The target is a bacterial DUF6429 domain-containing protein, shown here as what may be a single domain of it.

Target sequence: MEYDKDKVDEMTLALMFLVTSKQGDGGKAWRAFDLQTLHRLHAKGWLGEPKSREILVPVTPEGMKKAEELFRKHFQT

The binder is an antibody Fv, starting from: VH: QVQLLESGGGLVQPGGSLRLSCAASGFDFKDYEMSWVRQAPGKGLEWVSGIDLLGSYKYYADSVKGRFTISRDNSKNTLYLQMNSLRAEDTAVYYCARVGFDQYGSSWFDYWGQGTLVTVSS VL: QSVLTQPPSASGTPGQRVTISCSGSSSNIGAKSVSWYQQLPGTAPKLLIYKNNERPSGVPDRFSGSKSGTSASLAISGLQSEDEADYYCSAIDSSTLADVFGGGTKLTVL

Predicted complex (target, then binder):
């Protein structure tokens, strides 16, 4: 099935806002998505590089801001 | 169909070096972590090393740390193992294996090559 | 010595059910899923079970896996002569991030 990967990436990051714990200026999040999506988010500068053997992925300071922005845009009531 | 073909094994003296190669085909090599697993004659399986899909993270068994280096060239669909300071206990068949992962960081070796024999002997 | 503990041998007659145990720790089997491999004589290992109890395509349903606490078990029902092989369990150890194997179990079909 063909789909819009950029939309998937934005929605994935928006939902990661709910599972991100702050660490310094960035954070750590559960990586409960496929590695290809996580690597695209890394290429966009929103995540640190995913590690396949670990269950947490680093979220960059830019990623933290973007996750909150996208979550508020799509899900805030 | 997934295929993994190891090469570069042979007879080498203690303290010597060898480089193993594994040619991959039938799948998108850059999307998979890869591992080397070895088996000494008459013995069980021993994981040796793993490398993530970008080549950024490399993992080693304690028995080979500092002597072996895993690497990959995604443009050539090839996995490598540089083995230095070889010892008699490194004598084994070396298998190339493709690694699958779930979202919880658990792994399995879903495809294996046929192996290449490394013999370290005087 | 192997990090995961398996009996060195097991045996059964055709049609029987046999089980092979794999004992680990809270950092490996307790934290990560187990996979099992069949190695026929003179051949490369083949994935038999992953994610504790899942079978890849082409593996008959008479092979099954389970996990409880820090131990895992492979069960083979309807034992056949072609099941004579070495069987290995494996998991990632979460404390070292290394893959670990059991010592292997040689299954003999009598």
């Amino acid at each position: 099935m063909e789909y819009d990967k950029d939309k998937v990436d934005e929605m994935t990051l928006a939902l990661m806002f709910l599972v991100t714990s702050k660490q310094g200026d960035g954070g750590k999040a559960w990586r409960a998505f496929d590695l290809q999506t996580l690597h695209r988010l890394h290429a966009k500068g929103w995540l640190g590089e995913p590690k396949s053997r670990e269950i947490l992925v680093p979220v960059t300071p830019e990623g933290m801001k973007k996750a909150e922005e996208l979550f508020r845009k799509h899900f805030q009531t | 169909q997934v295929q993994l073909l190891e090469s570069g094994g042979g007879l080498v003296q203690p303290g010597g070096s060898l480089r193993l190669s594994c040619a991959a085909s039938g799948f998108d090599f850059k999307d998979y972590e890869m591992s080397w697993v070895r088996q000494a004659p008459g013995k069980g399986l021993e994981w040796v090393s793993g490398i993530d899909l970008l080549g950024s993270y490399k993992y080693y068994a304690d028995s080979v740390k500092g002597r072996f280096t895993i690497s990959r060239d995604n443009s050539k669909n090839t996995l490598y193992l540089q083995m230095n300071s070889l010892r008699a206990e490194d004598t084994a068949v070396y298998y190339c294996a493709r690694v699958g992962f779930d979202q919880y960081g658990s792994s399995w070796f879903d495809y294996w090559g046929q192996g290449t024999l490394v013999t370290v002997s005087s | 010595q192997s990090v995961l503990t398996q009996p060195p041998s097991a045996s059964g007659t055709p049609g029987q059910r046999v089980t092979i145990s794999c004992s680990g720790s809270s950092s490996n089997i307790g934290a990560k899923s187990v996979s099992w491999y069949q190695q026929l004589p003179g051949t490369a290992p083949k994935l038999l079970i992953y994610k504790n109890n899942e079978r890849p395509s082409g593996v008959p349903d008479r092979f099954s896996g389970s996990k409880s606490g820090t131990s895992a078990s492979l069960a083979i029902s309807g034992l056949q002569s072609e099941d004579e092989a070495d069987y290995y369990c494996s998991a990632i150890d979460s404390s070292t991030l290394a893959d670990v194997f059991g010592g292997g179990t040689k299954l003999t079909v009598l």

The site spans helical Leu35, Gln36 and His39 and two loop stretches, Arg31 to Asp34 and Glu49 to Ile55. Binder residues carry a VH or VL label and are numbered sequentially along each chain, not by an antibody scheme; unlabelled residues are the target's. All structures and binding outcomes here are computed, and none is measured.

At the start, CDR-H2 lies against His39, Glu49 and Lys51, while CDR-H3 reaches Arg31, Ala32 and Ser52. Arg53 meets both chains, forming salt bridges with VH Glu33 and VL Asp99.

## Variant 1: VH 57

VH Tyr57Asp is predicted to weaken binding, so the starting design remains the running best. The CDR-H2 tyrosine packs against Glu49 and Lys51, whereas the variant cannot be placed reliably on the target. Aspartate probably suits this spot poorly because it removes a broad ring and brings negative charge near Glu49.

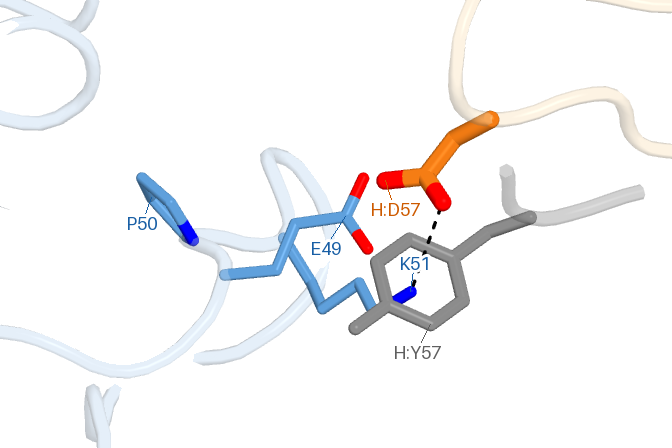
VH Tyr57Asp beside Glu49, Pro50 and Lys51, with the old side chain gray, the new one orange and target residues blue. Only one of the repeated predictions is pictured each time, with dashes for its possible hydrogen bonds; the discussion ignores those that don't recur across predictions.

## Variant 2: VH 103, VL 32 and 97

VH Gln103Thr, VL Lys32Arg and VL Leu97Tyr together come out ahead in the prediction and are carried forward. In CDR-H3, threonine extends glutamine's packing on Ala32 to Phe33, and its backbone hydrogen-bonds to Arg31 and the Ala32 backbone. In CDR-L1, arginine hydrogen-bonds to the Arg53 backbone, where lysine only grazes the loop. The CDR-L3 tyrosine keeps leucine's Arg53 contacts and also covers Glu54. Any of these could contribute.

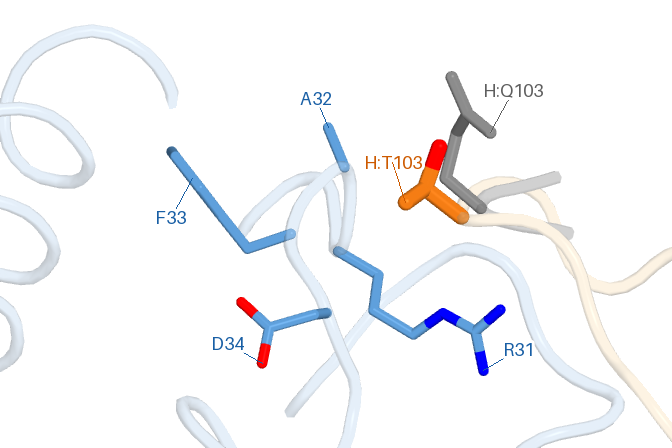
VH Gln103Thr with the target stretch from Arg31 to Asp34.

## Variant 3: VH 57 and 59, VL 32 and 97

With VH Tyr57Glu, VH Tyr59Arg, VL Arg32Ile and VL Tyr97Phe, computed binding falls sharply, and the swaps are dropped. No dependable pose emerges. The old VH tyrosines cover Glu49, Lys51 and Arg53, and their replacements may meet like charges at Glu49 and Arg53. The VL 32 side chain also loses its ability to hydrogen-bond, so the cause cannot be narrowed down.

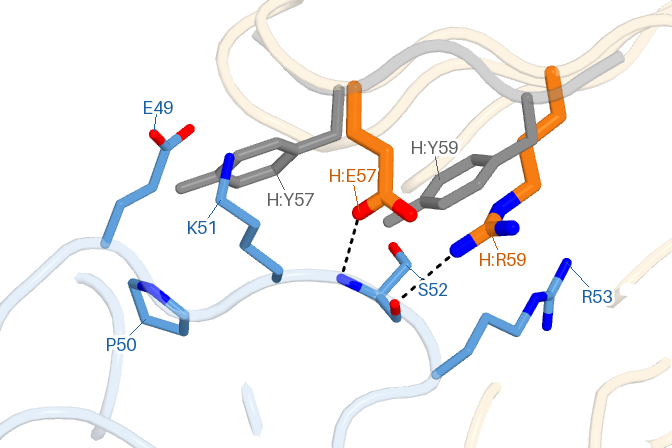
VH Tyr57Glu and VH Tyr59Arg along Glu49 to Arg53.

## Variant 4: VH 33

VH Glu33Asp ranks higher and joins the running best. The shorter CDR-H1 acid keeps the hydrogen bond to Ser52 but gives up the Arg53 salt bridge, while VH Asp31 gains packing on Gln36. Perhaps the shorter side chain lets the loop settle closer to the helix. That salt bridge is evidently dispensable in the model.

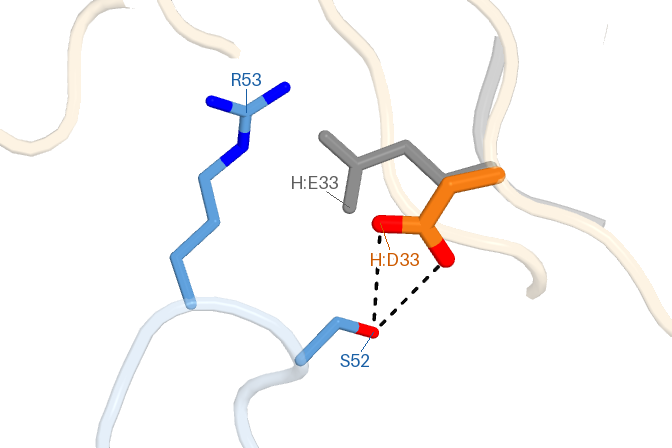
VH Glu33Asp next to Ser52 and Arg53.

## Variant 5: VH 31

VH Asp31Asn leaves computed binding about level and is not adopted. Asparagine still rests on Gln36, though the hydrogen bond from the binder's backbone to that residue disappears. Neither this bond nor the negative charge seems to matter much.

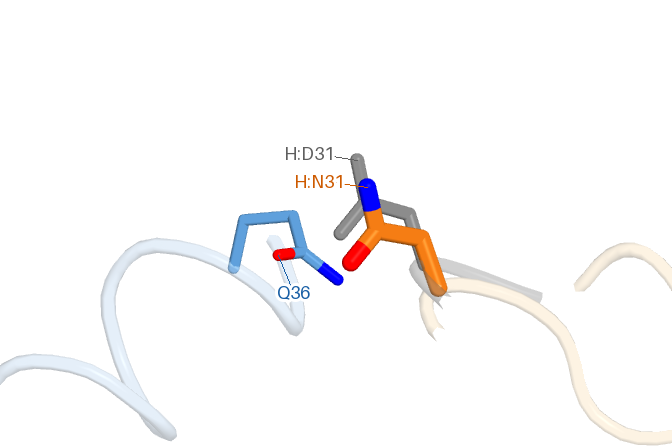
VH Asp31Asn alongside Gln36.

## Variant 6: VH 33, VL 92 and 97

The combination of VH Asp33Glu, VL Ile92Thr and VL Tyr97Lys ranks far lower and is set aside. Lysine keeps the tyrosine's contacts and adds a salt bridge to Glu54, but the smaller threonine largely loses isoleucine's packing on Arg53. Glutamate holds Ser52 without regaining its salt bridge, and VH Thr103 loses its backbone bonds to Arg31 and Ala32. The new ion pair apparently cannot offset these changes.

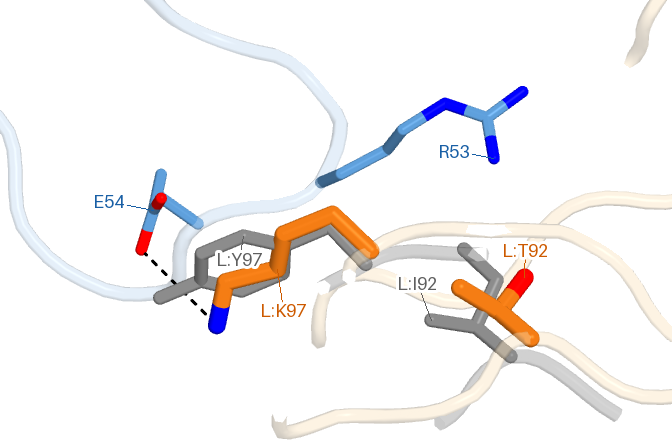
VL Tyr97Lys and VL Ile92Thr around Arg53 and Glu54.

## Variant 7: VH 100, 103 and 105, VL 98

VH Gly100Thr, VH Thr103Asn, VH Gly105Ala and VL Ala98Leu are jointly predicted to strengthen binding, and all are kept. Asparagine retains the packing on Ala32 and Phe33, trading threonine's backbone bonds for a hydrogen bond to the Asp34 backbone. Alanine's methyl group packs against Arg53, Glu54 and Ile55, where glycine offers little surface. VH 100 still has no lasting contact and VL 98 only brushes Arg53. Replacing glycines may also stiffen CDR-H3, but no swap is tested alone.

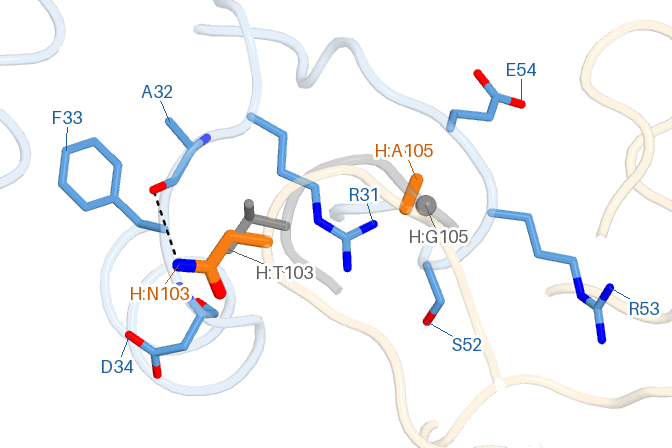
VH Thr103Asn and VH Gly105Ala with Arg31 to Asp34 and Ser52 to Glu54.

## Variant 8: VH 50, 53 and 56, VL 98

Computed binding goes down steeply with VH Gly50His, VH Leu53Gln, VH Ser56Met and VL Leu98Arg, which are discarded. Histidine gains packing and a hydrogen bond on Arg53, and VH Tyr104 picks up Trp30. However, glutamine loses leucine's hold on His39, and methionine merely packs on Glu49 where serine hydrogen-bonds. VH Leu54 leaves Glu49, VH Asn103 releases Asp34, and VL 98 stays peripheral. A disturbed CDR-H2 fit plausibly outweighs the gains.

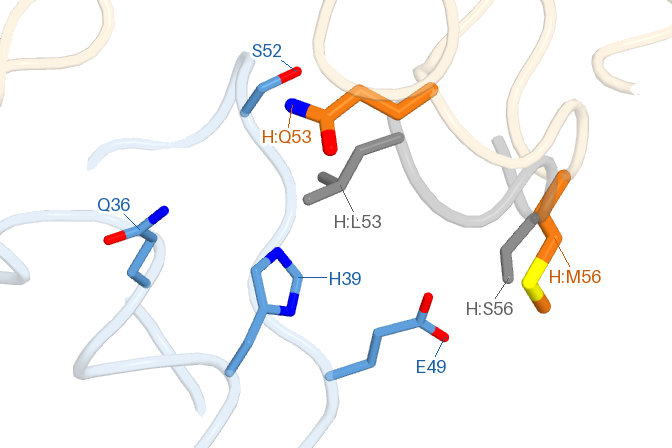
VH Leu53Gln and VH Ser56Met near Gln36, His39, Glu49 and Ser52.

## Variant 9: VL 32

VL Arg32Ile is expected to hurt binding, so arginine stays. Its hydrogen bond to the Arg53 backbone vanishes, and isoleucine makes no stable contact in return. This single swap suggests that the position needs a long hydrogen-bond donor to reach the target loop.

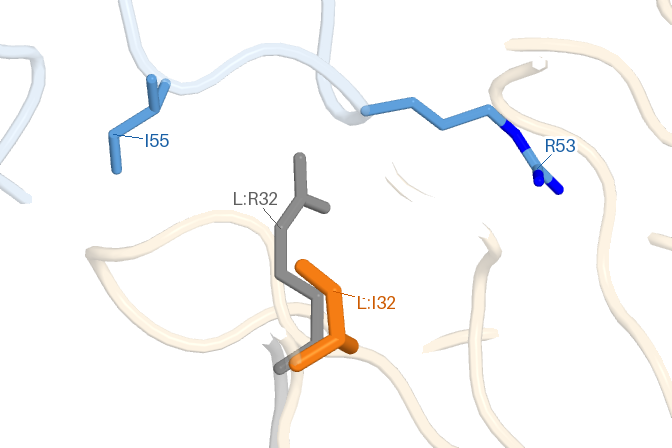
VL Arg32Ile near Arg53 and Ile55.

## Variant 10: VH 57, 59 and 101

VH Tyr57Phe, VH Tyr59Lys and VH Phe101Tyr come out far behind in the prediction and are not retained. The complex is too uncertain to assign new contacts. Lysine replaces a ring lying on Arg53 and may repel it. The other swaps remove a hydroxyl near Glu49 and Lys51 and add one where VH Phe101 fits against Leu35, Ser52 and Arg53. Their separate costs are unknown.

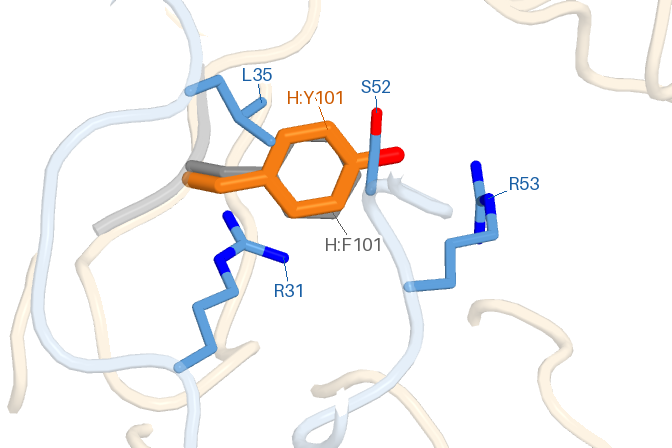
VH Phe101Tyr, laid onto the earlier design's pose, with Arg31, Leu35, Ser52 and Arg53.

## Variant 11: VH 31, 35 and 57

VH Asp31Gly, VH Ser35Phe and VH Tyr57Pro are predicted to weaken binding greatly, leaving the running best unchanged. Glycine loses Gln36, and phenylalanine lacks even serine's faint contact with Arg53. Proline keeps Lys51 but not Glu49. VH Ser56 also loses its bond to Glu49, while VH Asp52 gains one to the Ser52 backbone, hinting that CDR-H2 has shifted.

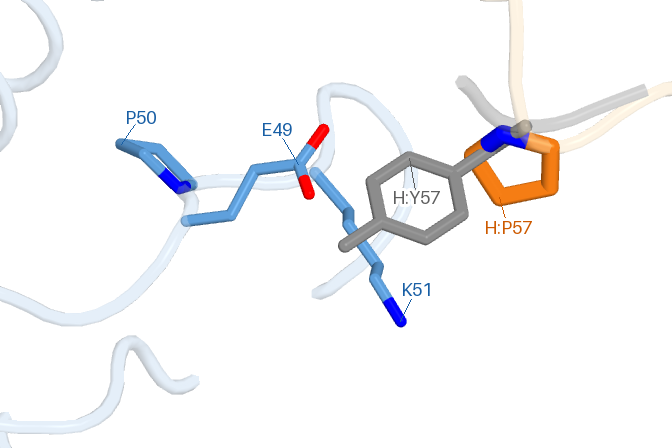
VH Tyr57Pro beside Glu49, Pro50 and Lys51.

## Variant 12: VH 53, VL 97 and 98

With VH Leu53Met, VL Tyr97Phe and VL Leu98Phe, the design ranks about the same, and the running best stands. Methionine keeps His39 and adds Leu35. VL Phe97 reproduces the tyrosine's contacts with Arg53 and Glu54, suggesting the hydroxyl is unnecessary, and VL 98 still only skims Arg53. These hydrophobic replacements seem tolerated as a set.

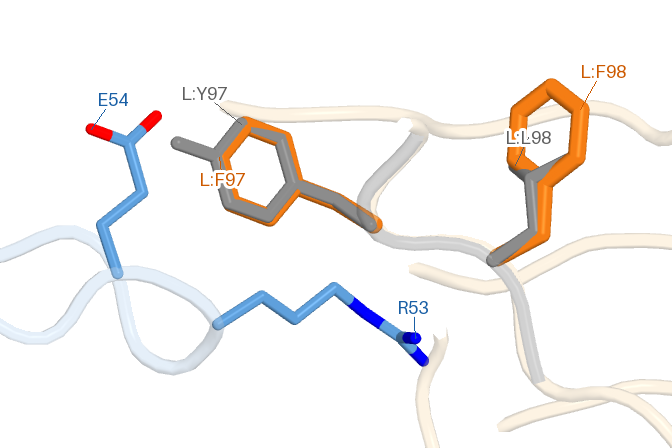
VL Tyr97Phe and VL Leu98Phe by Arg53 and Glu54.

## Variant 13: VH 33 and 103, VL 32 and 97

VH Asp33Glu, VH Asn103Phe, VL Arg32Lys and VL Tyr97Leu rank lower and are left behind. Glutamate recovers the Arg53 salt bridge, and VH Leu53 gains Leu35. Phenylalanine covers Ala32 and Phe33 but has no side-chain group to bond with Asp34. Lysine misses the Arg53 backbone, leucine stops packing on Arg53, and VH Tyr104 leaves Ala32. The lost bonds to the target's backbone are likely contributors.

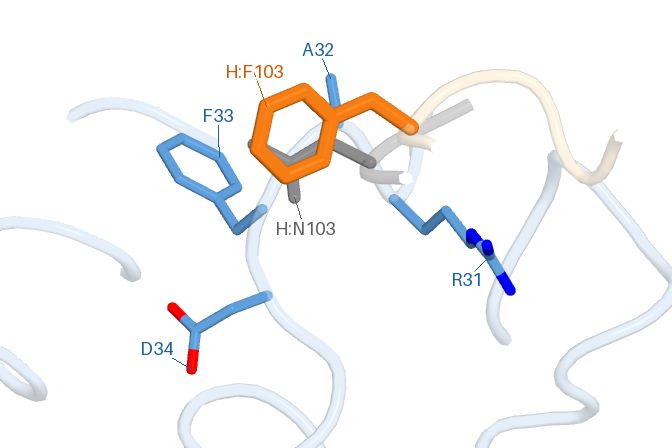
VH Asn103Phe with Arg31, Ala32, Phe33 and Asp34.

## Variant 14: VH 52, 53 and 104, VL 99

Together, VH Asp52Leu, VH Leu53Met, VH Tyr104Phe and VL Asp99Gln are expected to hurt binding badly, and none is kept. The model finds no trustworthy arrangement. Leucine removes an acid close to Glu49, which might seem helpful, but that aspartate may support the CDR-H2 turn. Glutamine cannot preserve the Arg53 salt bridge. The swaps facing His39 and Ala32 are chemically milder, though no culprit is isolated.

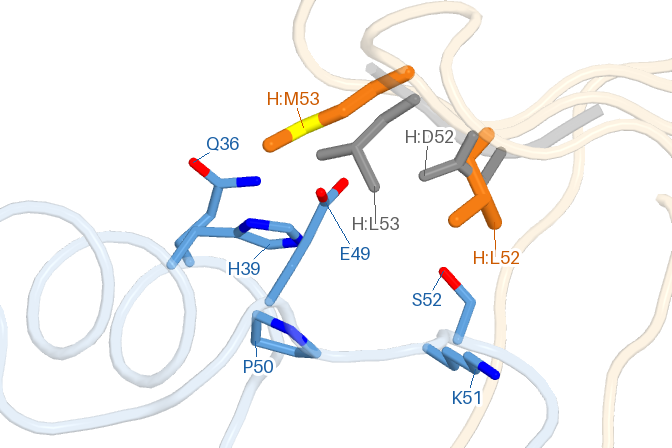
VH Leu53Met and VH Asp52Leu, laid onto the earlier design's pose, near Gln36, His39 and Glu49 to Ser52.

## Variant 15: VH 33 and 103, VL 97

For VH Asp33Glu, VH Asn103Thr and VL Tyr97Leu, computed binding goes down, so the earlier residues stay. The Arg53 salt bridge returns, and leucine keeps the tyrosine's contacts. Threonine packs on Ala32 and Phe33 but lacks the Asp34 bond, and VH Tyr104 again leaves Ala32. The result fits a preference for VH Asp33 and VH Asn103 without separating their effects.

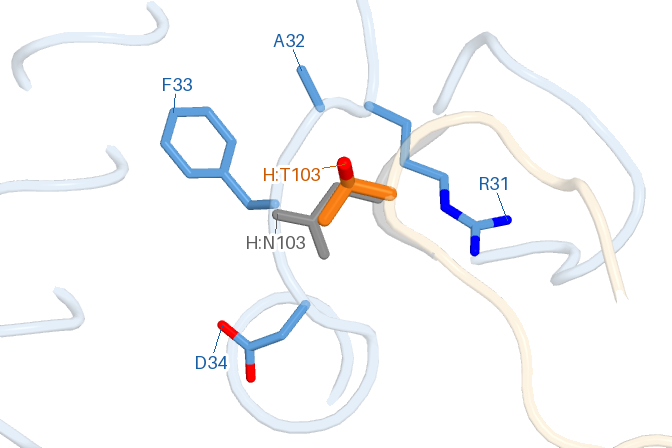
VH Asn103Thr against Arg31 to Asp34.

## Variant 16: VH 57, 101 and 104

VH Tyr57Gln, VH Phe101Trp and VH Tyr104Asn rank much lower and are not taken up. Glutamine holds Lys51 but loses Glu49, tryptophan meets the same residues as phenylalanine, and asparagine leaves Ala32 to graze Ile55. VH Leu54 also slips off Glu49, and VH Asn103 loses Asp34. Losing the tyrosine rings, or fitting in a bulkier tryptophan, may loosen both loops.

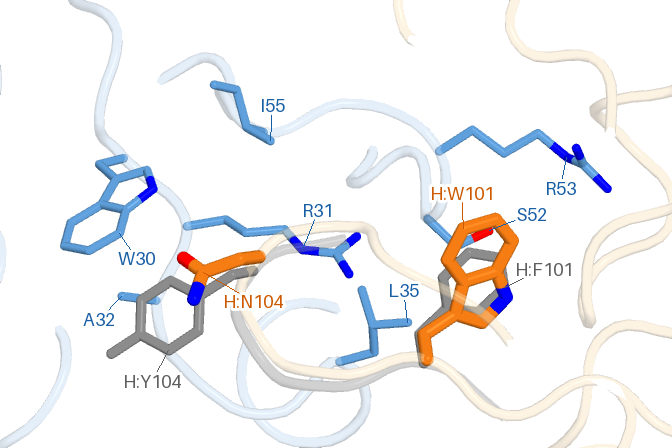
VH Phe101Trp and VH Tyr104Asn among Trp30 to Ala32, Leu35, Ser52, Arg53 and Ile55.

## What the target wants

The best design overall is variant 7: VH: QVQLLESGGGLVQPGGSLRLSCAASGFDFKDYDMSWVRQAPGKGLEWVSGIDLLGSYKYYADSVKGRFTISRDNSKNTLYLQMNSLRAEDTAVYYCARVTFDNYASSWFDYWGQGTLVTVSS VL: QSVLTQPPSASGTPGQRVTISCSGSSSNIGARSVSWYQQLPGTAPKLLIYKNNERPSGVPDRFSGSKSGTSASLAISGLQSEDEADYYCSAIDSSTYLDVFGGGTKLTVL

It carries VH Glu33Asp, VH Gly100Thr, VH Gln103Asn, VH Gly105Ala, VL Lys32Arg, VL Leu97Tyr and VL Ala98Leu. Its predicted binding is far stronger than the starting design's, although the modelled interface is only moderately confident.

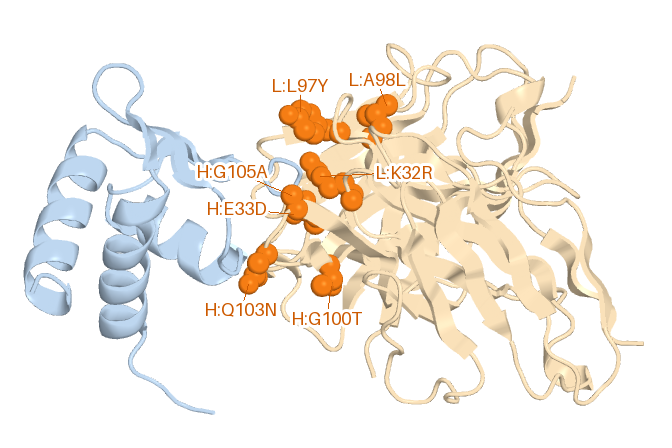
The final complex, with the target pale blue, the binder pale orange and side chains that differ from the start as orange spheres.

The predictions favor surrounding Arg53 with rings at VH 59, VH 101 and VL 97, an acid at VL 99, and arginine at VL 32 to reach its backbone. They also favor a short acid at VH 33 for Ser52 and tyrosine at VH 57 over Glu49 and Lys51. Single swaps support the choices at VL 32, VH 33 and VH 57; the rest are inferred from combinations.

Elsewhere, the better-ranked designs pair a hydrophobic VH 53 with His39 and serine at VH 56 with Glu49. Their CDR-H3 offers asparagine at VH 103 to the Asp34 backbone, tyrosine at VH 104 to Ala32, and alanine at VH 105 to the Arg53 loop. The predictions argue against replacing VH Tyr57, putting positive charge at VH 59, or gaining a salt bridge at the cost of packing and backbone hydrogen bonds.